The target is a PAS domain-containing protein from Rhodospirillales.

Target sequence: MPKPAASLNLNELNSPRIHRLHGYWQHQRDKRGGQLPRRGDIAPDQIRDLLPNIMIVDVERDPMRFRYRLVGTRVVEYNGVEFTGRYLGEIGWPEEQDLIDSYAFVANSRQPFFGLLAWELVTGAVGRCEFARLPLSEDGEAVTQILAMEDYDFPQLDATPSGVGTTR

Starting minibinder sequence: MSEDEELTEEIRENLRKYDQELHIFFRQKGISYEQLGEVGLIMLEILFEKIKKGEITIPDDDEELLELLKKAALEAIEEFRKQQ

The two are predicted to dock like this:
Amino acid sequence: MPKPAASLNLNELNSPRIHRLHGYWQHQRDKRGGQLPRRGDIAPDQIRDLLPNIMIVDVERDPMRFRYRLVGTRVVEYNGVEFTGRYLGEIGWPEEQDLIDSYAFVANSRQPFFGLLAWELVTGAVGRCEFARLPLSEDGEAVTQILAMEDYDFPQLDATPSGVGTTR
Amino acid sequence: MSEDEELTEEIRENLRKYDQELHIFFRQKGISYEQLGEVGLIMLEILFEKIKKGEITIPDDDEELLELLKKAALEAIEEFRKQQ
């Protein structure tokens, strides 16, 4: 799968689910005086309807690696494979290096990353996935986990996709 | 427009109705994102030939249609793998 060349701004995304998750994450951050939320600040009951689209990714260091702690059921369904417990880079996806780079960006910059992926569907139409990666930190300094979302079920008009995503 | 072109477009319209279900189905069978376009063309060809030969018809019922499409999808996967 070709990968986005660059990040998008949140206001360029159409997914209501991503907007809700970001709003929730920002609210938790605001409650901590602007420090990144801890994993424990993320209450599943407050975002229960978003959980099928959510992933939790552990950030390991020395060396830096990313391991899926939790993969939501819609993500598993849409991708056709369960990858909880696997390391990014060891799953075998063609897009894995771009994914590693974006997760590394979040871990190093402590900033959210948003984007769009597009591909040709079996029907000849364009499939689209909007995504978000939001940093979490236990001590307010090092990113220890990344709260991620992929959404496949947002309104798409009949336009060919535009933006930084790649299509074939 | 020729009768063949009309049939092809009718098939494509029915495929588009179930684009997410077919995507998930192919992904669950191990077809990569890069392979979806090619397998989709094989599937279209299979449906076209069967309809032209009178072996199947496109049903009006949504559930019957989706089952027909999944059957054609399995045949397309099998044919695709022979070509690999």

All structures and binding effects here are predictions from computer-built interfaces, not measurements.

## Round 1: positions 17, 34 and 36

Q: What does K17P/E34S/L36Q do to the starting binder?

A: The modelled interface improves. Binder Leu36 rests against target Val122, whereas Gln36 lies against target Trp119 and hydrogen-bonds to it. Ser34 gives up the glutamate's contact with target Pro94, and position 17 makes no lasting contact either way. The new hydrogen bond may help, but no mutation is tested alone. This variant becomes the parent sequence.

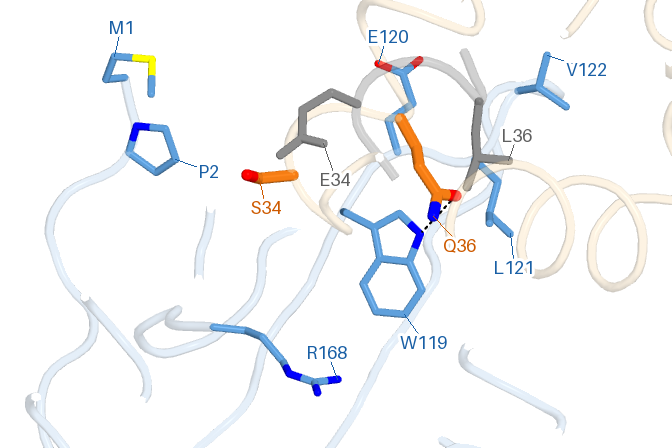
L36Q and E34S near target Trp119 and Val122, with old side chains gray, new ones orange and target residues blue. Throughout, dashed lines are the polar contacts of just the one model drawn; the discussion ignores those that don't recur across predictions.

## Round 2: positions 33, 36 and 44

Q: How does Y33P/Q36M/L44I compare with the parent sequence?

A: Predicted binding is reduced. In helix 3, binder Tyr33 contacts target Tyr78, Leu117, Trp119 and Arg168, and hydrogen-bonds to Asn79 and Arg168. Proline keeps only nonbonded contact with Trp119 and Arg168. Met36 loses the hydrogen bond to Trp119, and Ile44 slips back from target Val122. Any of these losses could contribute.

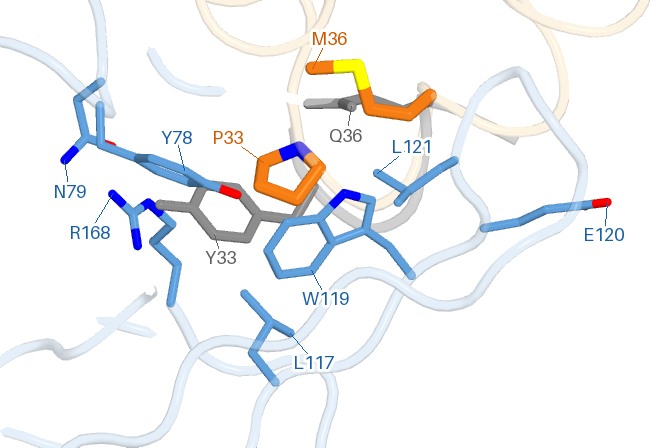
Y33P and Q36M beside target Tyr78, Asn79, Trp119 and Arg168.

## Round 3: positions 23, 24 and 30

Q: What follows from H23M/I24R/G30L?

A: It is predicted to destabilize the complex greatly, leaving no reliable binding arrangement. In helix 2 of the parent sequence, His23 sits against target Tyr78 and Trp119 and hydrogen-bonds to the Tyr78 backbone, which a methionine side chain cannot replicate. Arg24 puts a charge where isoleucine meets target Glu77 and Tyr78, and Leu30 may strain a binder loop.

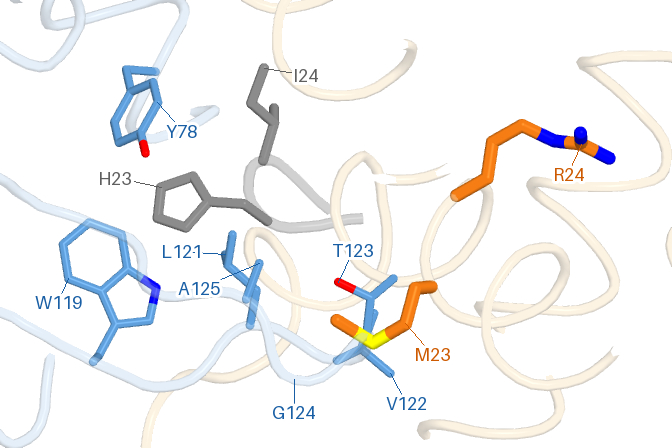
H23M and I24R, overlaid on the earlier pose, near target Tyr78 and Trp119.

## Round 4: positions 16, 19 and 20

Q: What is the effect of R16D/D19L/Q20R?

A: The modelled interface deteriorates sharply, and the binder's placement becomes uncertain. Leucine cannot keep the side-chain hydrogen bond from binder Asp19 to target Thr123. Binder Gln20 hydrogen-bonds to target Arg74, so an arginine here plausibly brings repulsion. Binder Arg16 only grazes Thr123 to begin with.

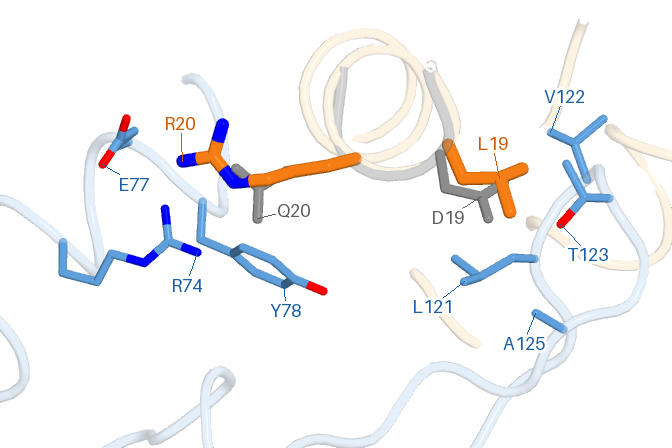
D19L and Q20R, overlaid on the earlier pose, near target Arg74 and Thr123.

## Round 5: positions 24, 27 and 28

Q: How does I24D/R27Y/Q28Y fare?

A: It is predicted to weaken binding severely, with no dependable docked structure. Binder Arg27 hydrogen-bonds to target Asn79, lies against Trp93 and forms a salt bridge with Glu95, a charge pairing that tyrosine cannot supply. Asp24 may be repelled by target Glu77, and Tyr28 adds bulk beside target Gly80.

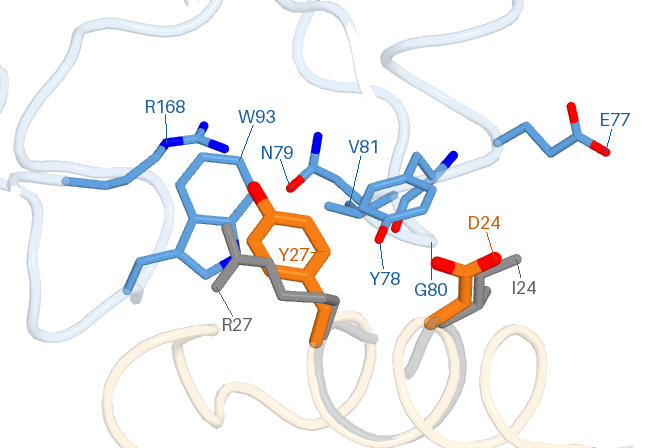
R27Y and I24D, overlaid on the earlier pose, near target Glu77, Asn79 and Trp93.

## Round 6: position 19

Q: What does D19Q do on its own?

A: It is predicted to stabilize the complex. Like the aspartate, binder Gln19 contacts target Leu121 and Thr123 and hydrogen-bonds to Thr123. Elsewhere, binder Arg27 gains a backbone hydrogen bond with target Trp93, while binder Gln20 and Ile24 lose contacts. These shifts do not clearly explain the gain, though a longer, neutral polar group may suit this spot. D19Q joins the parent sequence.

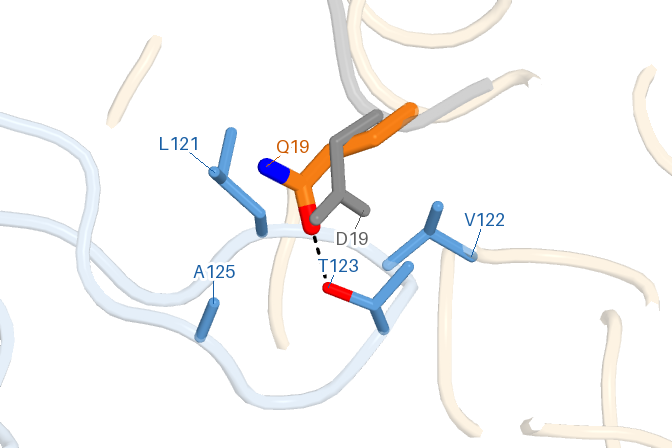
D19Q beside target Leu121 and Thr123.

## Round 7: position 33

Q: What happens with Y33L?

A: Predicted binding is greatly reduced. Binder Leu33 still reaches target Leu117 and Trp119, but loses Tyr78, Arg168 and the hydrogen bond to Asn79. This single mutation suggests that hydrophobicity is not enough here, and that tyrosine's broad ring and hydroxyl fit the site better.

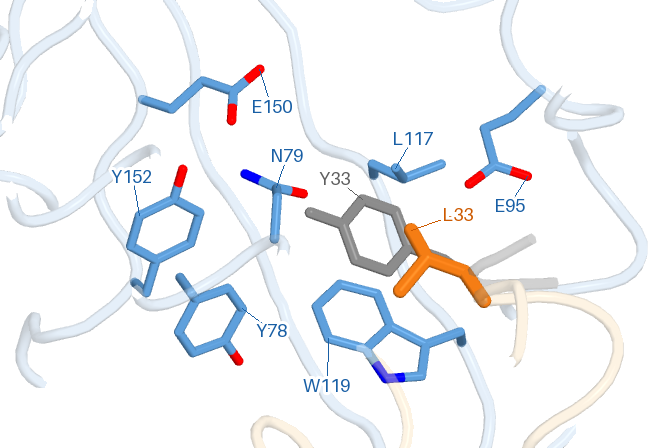
Y33L among target Tyr78, Asn79, Leu117 and Trp119.

## Round 8: positions 22 and 35

Q: Where does L22T/Q35I leave the interface?

A: The modelled interface deteriorates. Binder Thr22 still meets target Val122, though with a smaller, more polar side chain than leucine, and Ile35 loses a faint contact with target Pro94. Binder His23 also trades its hydrogen bond to the target Tyr78 backbone for one to Trp119. Poorer nonpolar contact or this rearrangement may be responsible.

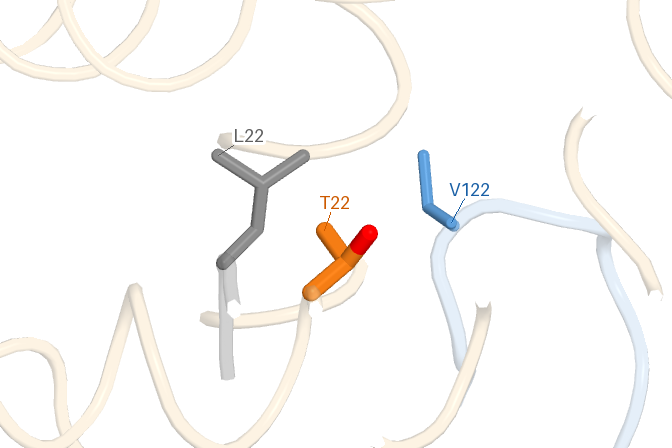
L22T next to target Val122.

## Round 9: positions 24 and 32

Q: What comes of I24K/S32W?

A: The pair is predicted to weaken binding, even though both new side chains touch more of the target. Binder Lys24 lies along Tyr78, Asn79 and Gly80, and Trp32 adds Trp93 to the serine's contact with Pro94. However, binder Arg27 loses hold of Trp93, and binder His23 switches its hydrogen bond from the Tyr78 backbone to Asn79. The added bulk may displace more useful interactions.

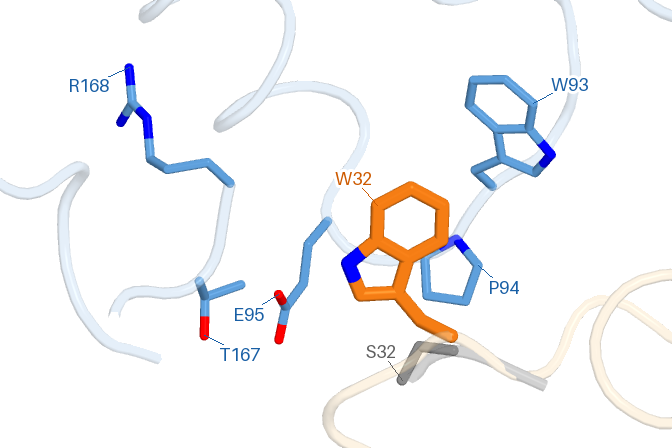
S32W beside target Trp93 and Pro94.

## Round 10: positions 12, 15 and 26

Q: How does the complex respond to R12F/L15F/F26D?

A: Predicted binding is much reduced, and no trustworthy placement emerges. Binder Arg12, Leu15 and Phe26 only brush the target's Val122–Thr123 loop, so their contacts explain little. The new rings might crowd that loop, or replacing Phe26 with a charge might disturb the binder's own fold.

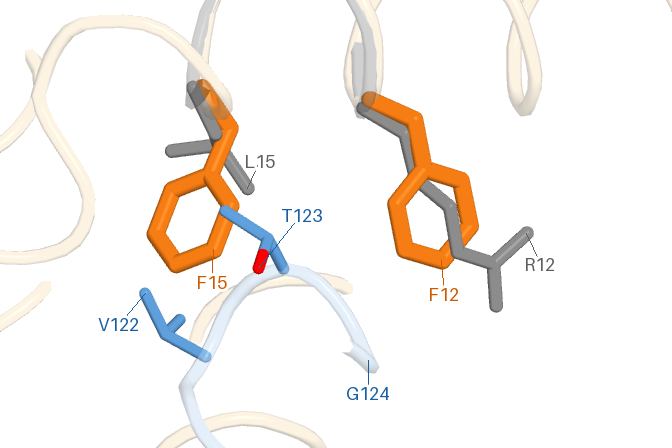
R12F and L15F, overlaid on the earlier pose, near target Val122 and Thr123.

## Round 11: positions 16 and 20

Q: What does R16I/Q20E change?

A: It is predicted to strengthen binding. Where binder Gln20 now only skims target Arg74, Glu20 forms a salt bridge with it and leans on Tyr78, despite the nearby negative charges of target Glu77 and Asp153. Binder Ile24 regains contact with Glu77 and Tyr78, while Ile16 touches target Thr123 less than the arginine does. The salt bridge is the likely benefit, though it is not isolated. Both mutations enter the parent sequence.

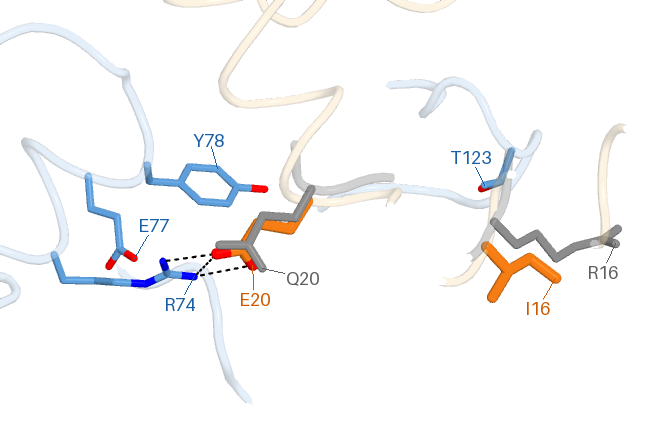
Q20E and R16I with target Arg74, Glu77, Tyr78 and Thr123.

## Round 12: positions 6, 33 and 69

Q: How does E6I/Y33L/L69A perform?

A: It is predicted to destabilize the complex. Binder positions 6 and 69 stay clear of the target. Leu33 again loses target Tyr78, Asn79 and Arg168, and binder Gly37 loses its backbone hydrogen bond with target Glu120. Given round 7, Y33L is the likeliest cause, although the drop is smaller here.

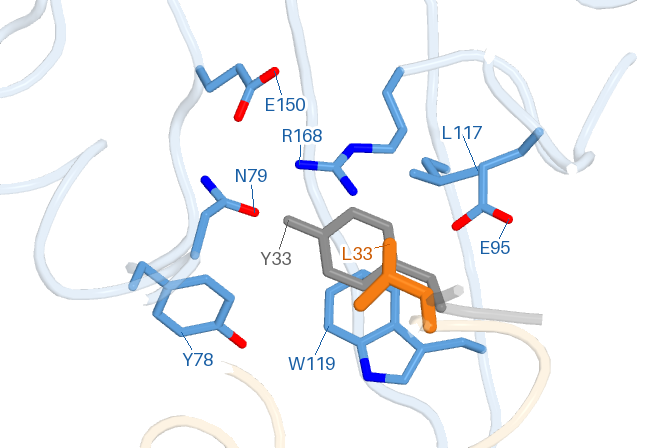
Y33L near target Tyr78, Asn79, Trp119 and Arg168.

## Round 13: positions 26, 27 and 40

Q: What is the result of F26T/R27L/G40T?

A: The modelled interface deteriorates drastically, with no well-defined arrangement. Leu27 can offer neither binder Arg27's hydrogen bond to target Asn79 nor its salt bridge with Glu95, echoing round 5. Binder Phe26 and Gly40 both border target Val122, so shrinking one and enlarging the other may also spoil the fit.

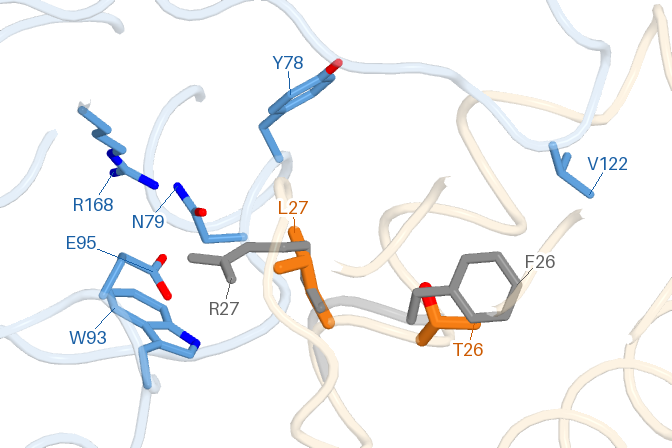
R27L and F26T, overlaid on the earlier pose, near target Asn79, Glu95 and Val122.

## Round 14: position 68

Q: What does L68I do?

A: Predicted binding is essentially unchanged. This position in binder helix 4 has no persistent target contact with either of these similar side chains. The parent sequence keeps Leu68.

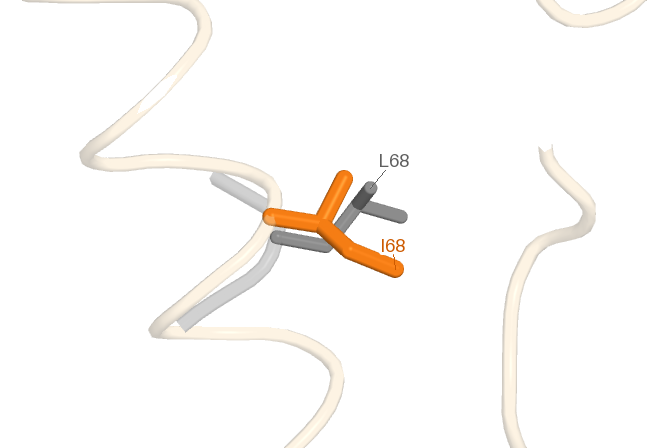
L68I, with no target residue close enough to be drawn.

## Round 15: positions 23, 33 and 43

Q: How does H23W/Y33G/M43E turn out?

A: It is predicted to weaken binding greatly, and the binder cannot be placed with confidence. Binder His23 and Tyr33 both contact target Tyr78 and Trp119. Tryptophan may be too large for the histidine's space, glycine removes the tyrosine side chain entirely, and Glu43 brings a charge near hydrophobic target Val122.

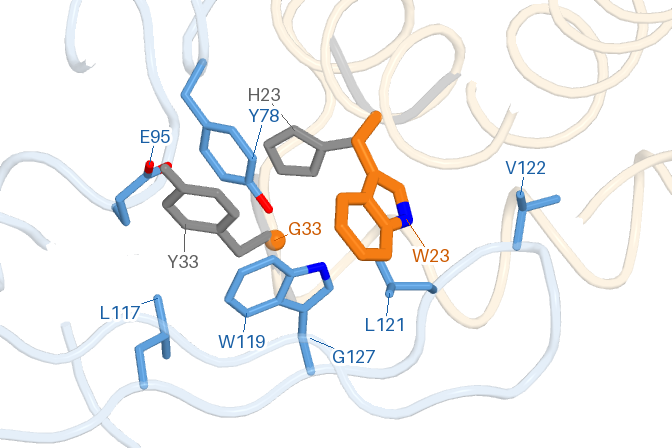
H23W and Y33G, overlaid on the earlier pose, near target Tyr78, Leu117 and Trp119.

## What this target wants

The best design, from round 11, carries R16I/K17P/D19Q/Q20E/E34S/L36Q. Its interface is confidently modelled, and its predicted binding is greatly improved over the start.

Final sequence: MSEDEELTEEIRENLIPYQEELHIFFRQKGISYSQQGEVGLIMLEILFEKIKKGEITIPDDDEELLELLKKAALEAIEEFRKQQ

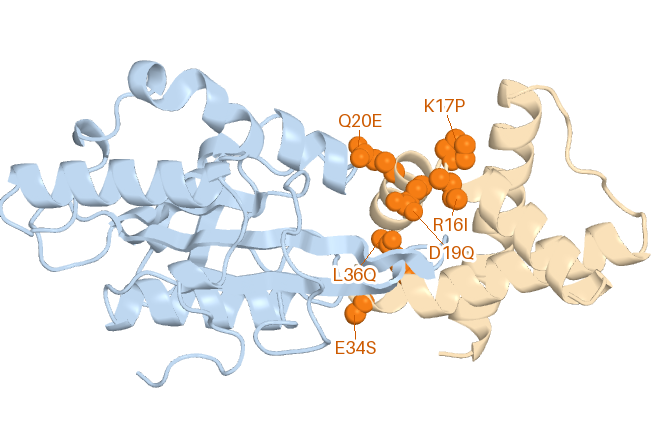
The whole final complex, with the target pale blue, the binder pale orange and side chains that differ from the start as orange spheres.

The predictions favor a binder whose helices 2 and 3 meet target Tyr78, Asn79 and Trp119 with side chains that both fill space and hydrogen-bond. Single mutations support tyrosine over leucine at binder position 33, and glutamine over aspartate at 19, beside target Thr123.

Combined mutations suggest, less directly, keeping binder His23 against target Tyr78 and Gln36 against Trp119. They also favor matched charges, with binder Glu20 facing target Arg74 and binder Arg27 facing target Glu95, and nonpolar contacts from binder Leu22 to target Val122 and from binder Ile24 to target Tyr78.

The predictions argue against replacing binder His23, Arg27 or Tyr33, placing a positive charge opposite target Arg74, charging binder position 24, or adding bulk that shifts the established hydrogen bonds.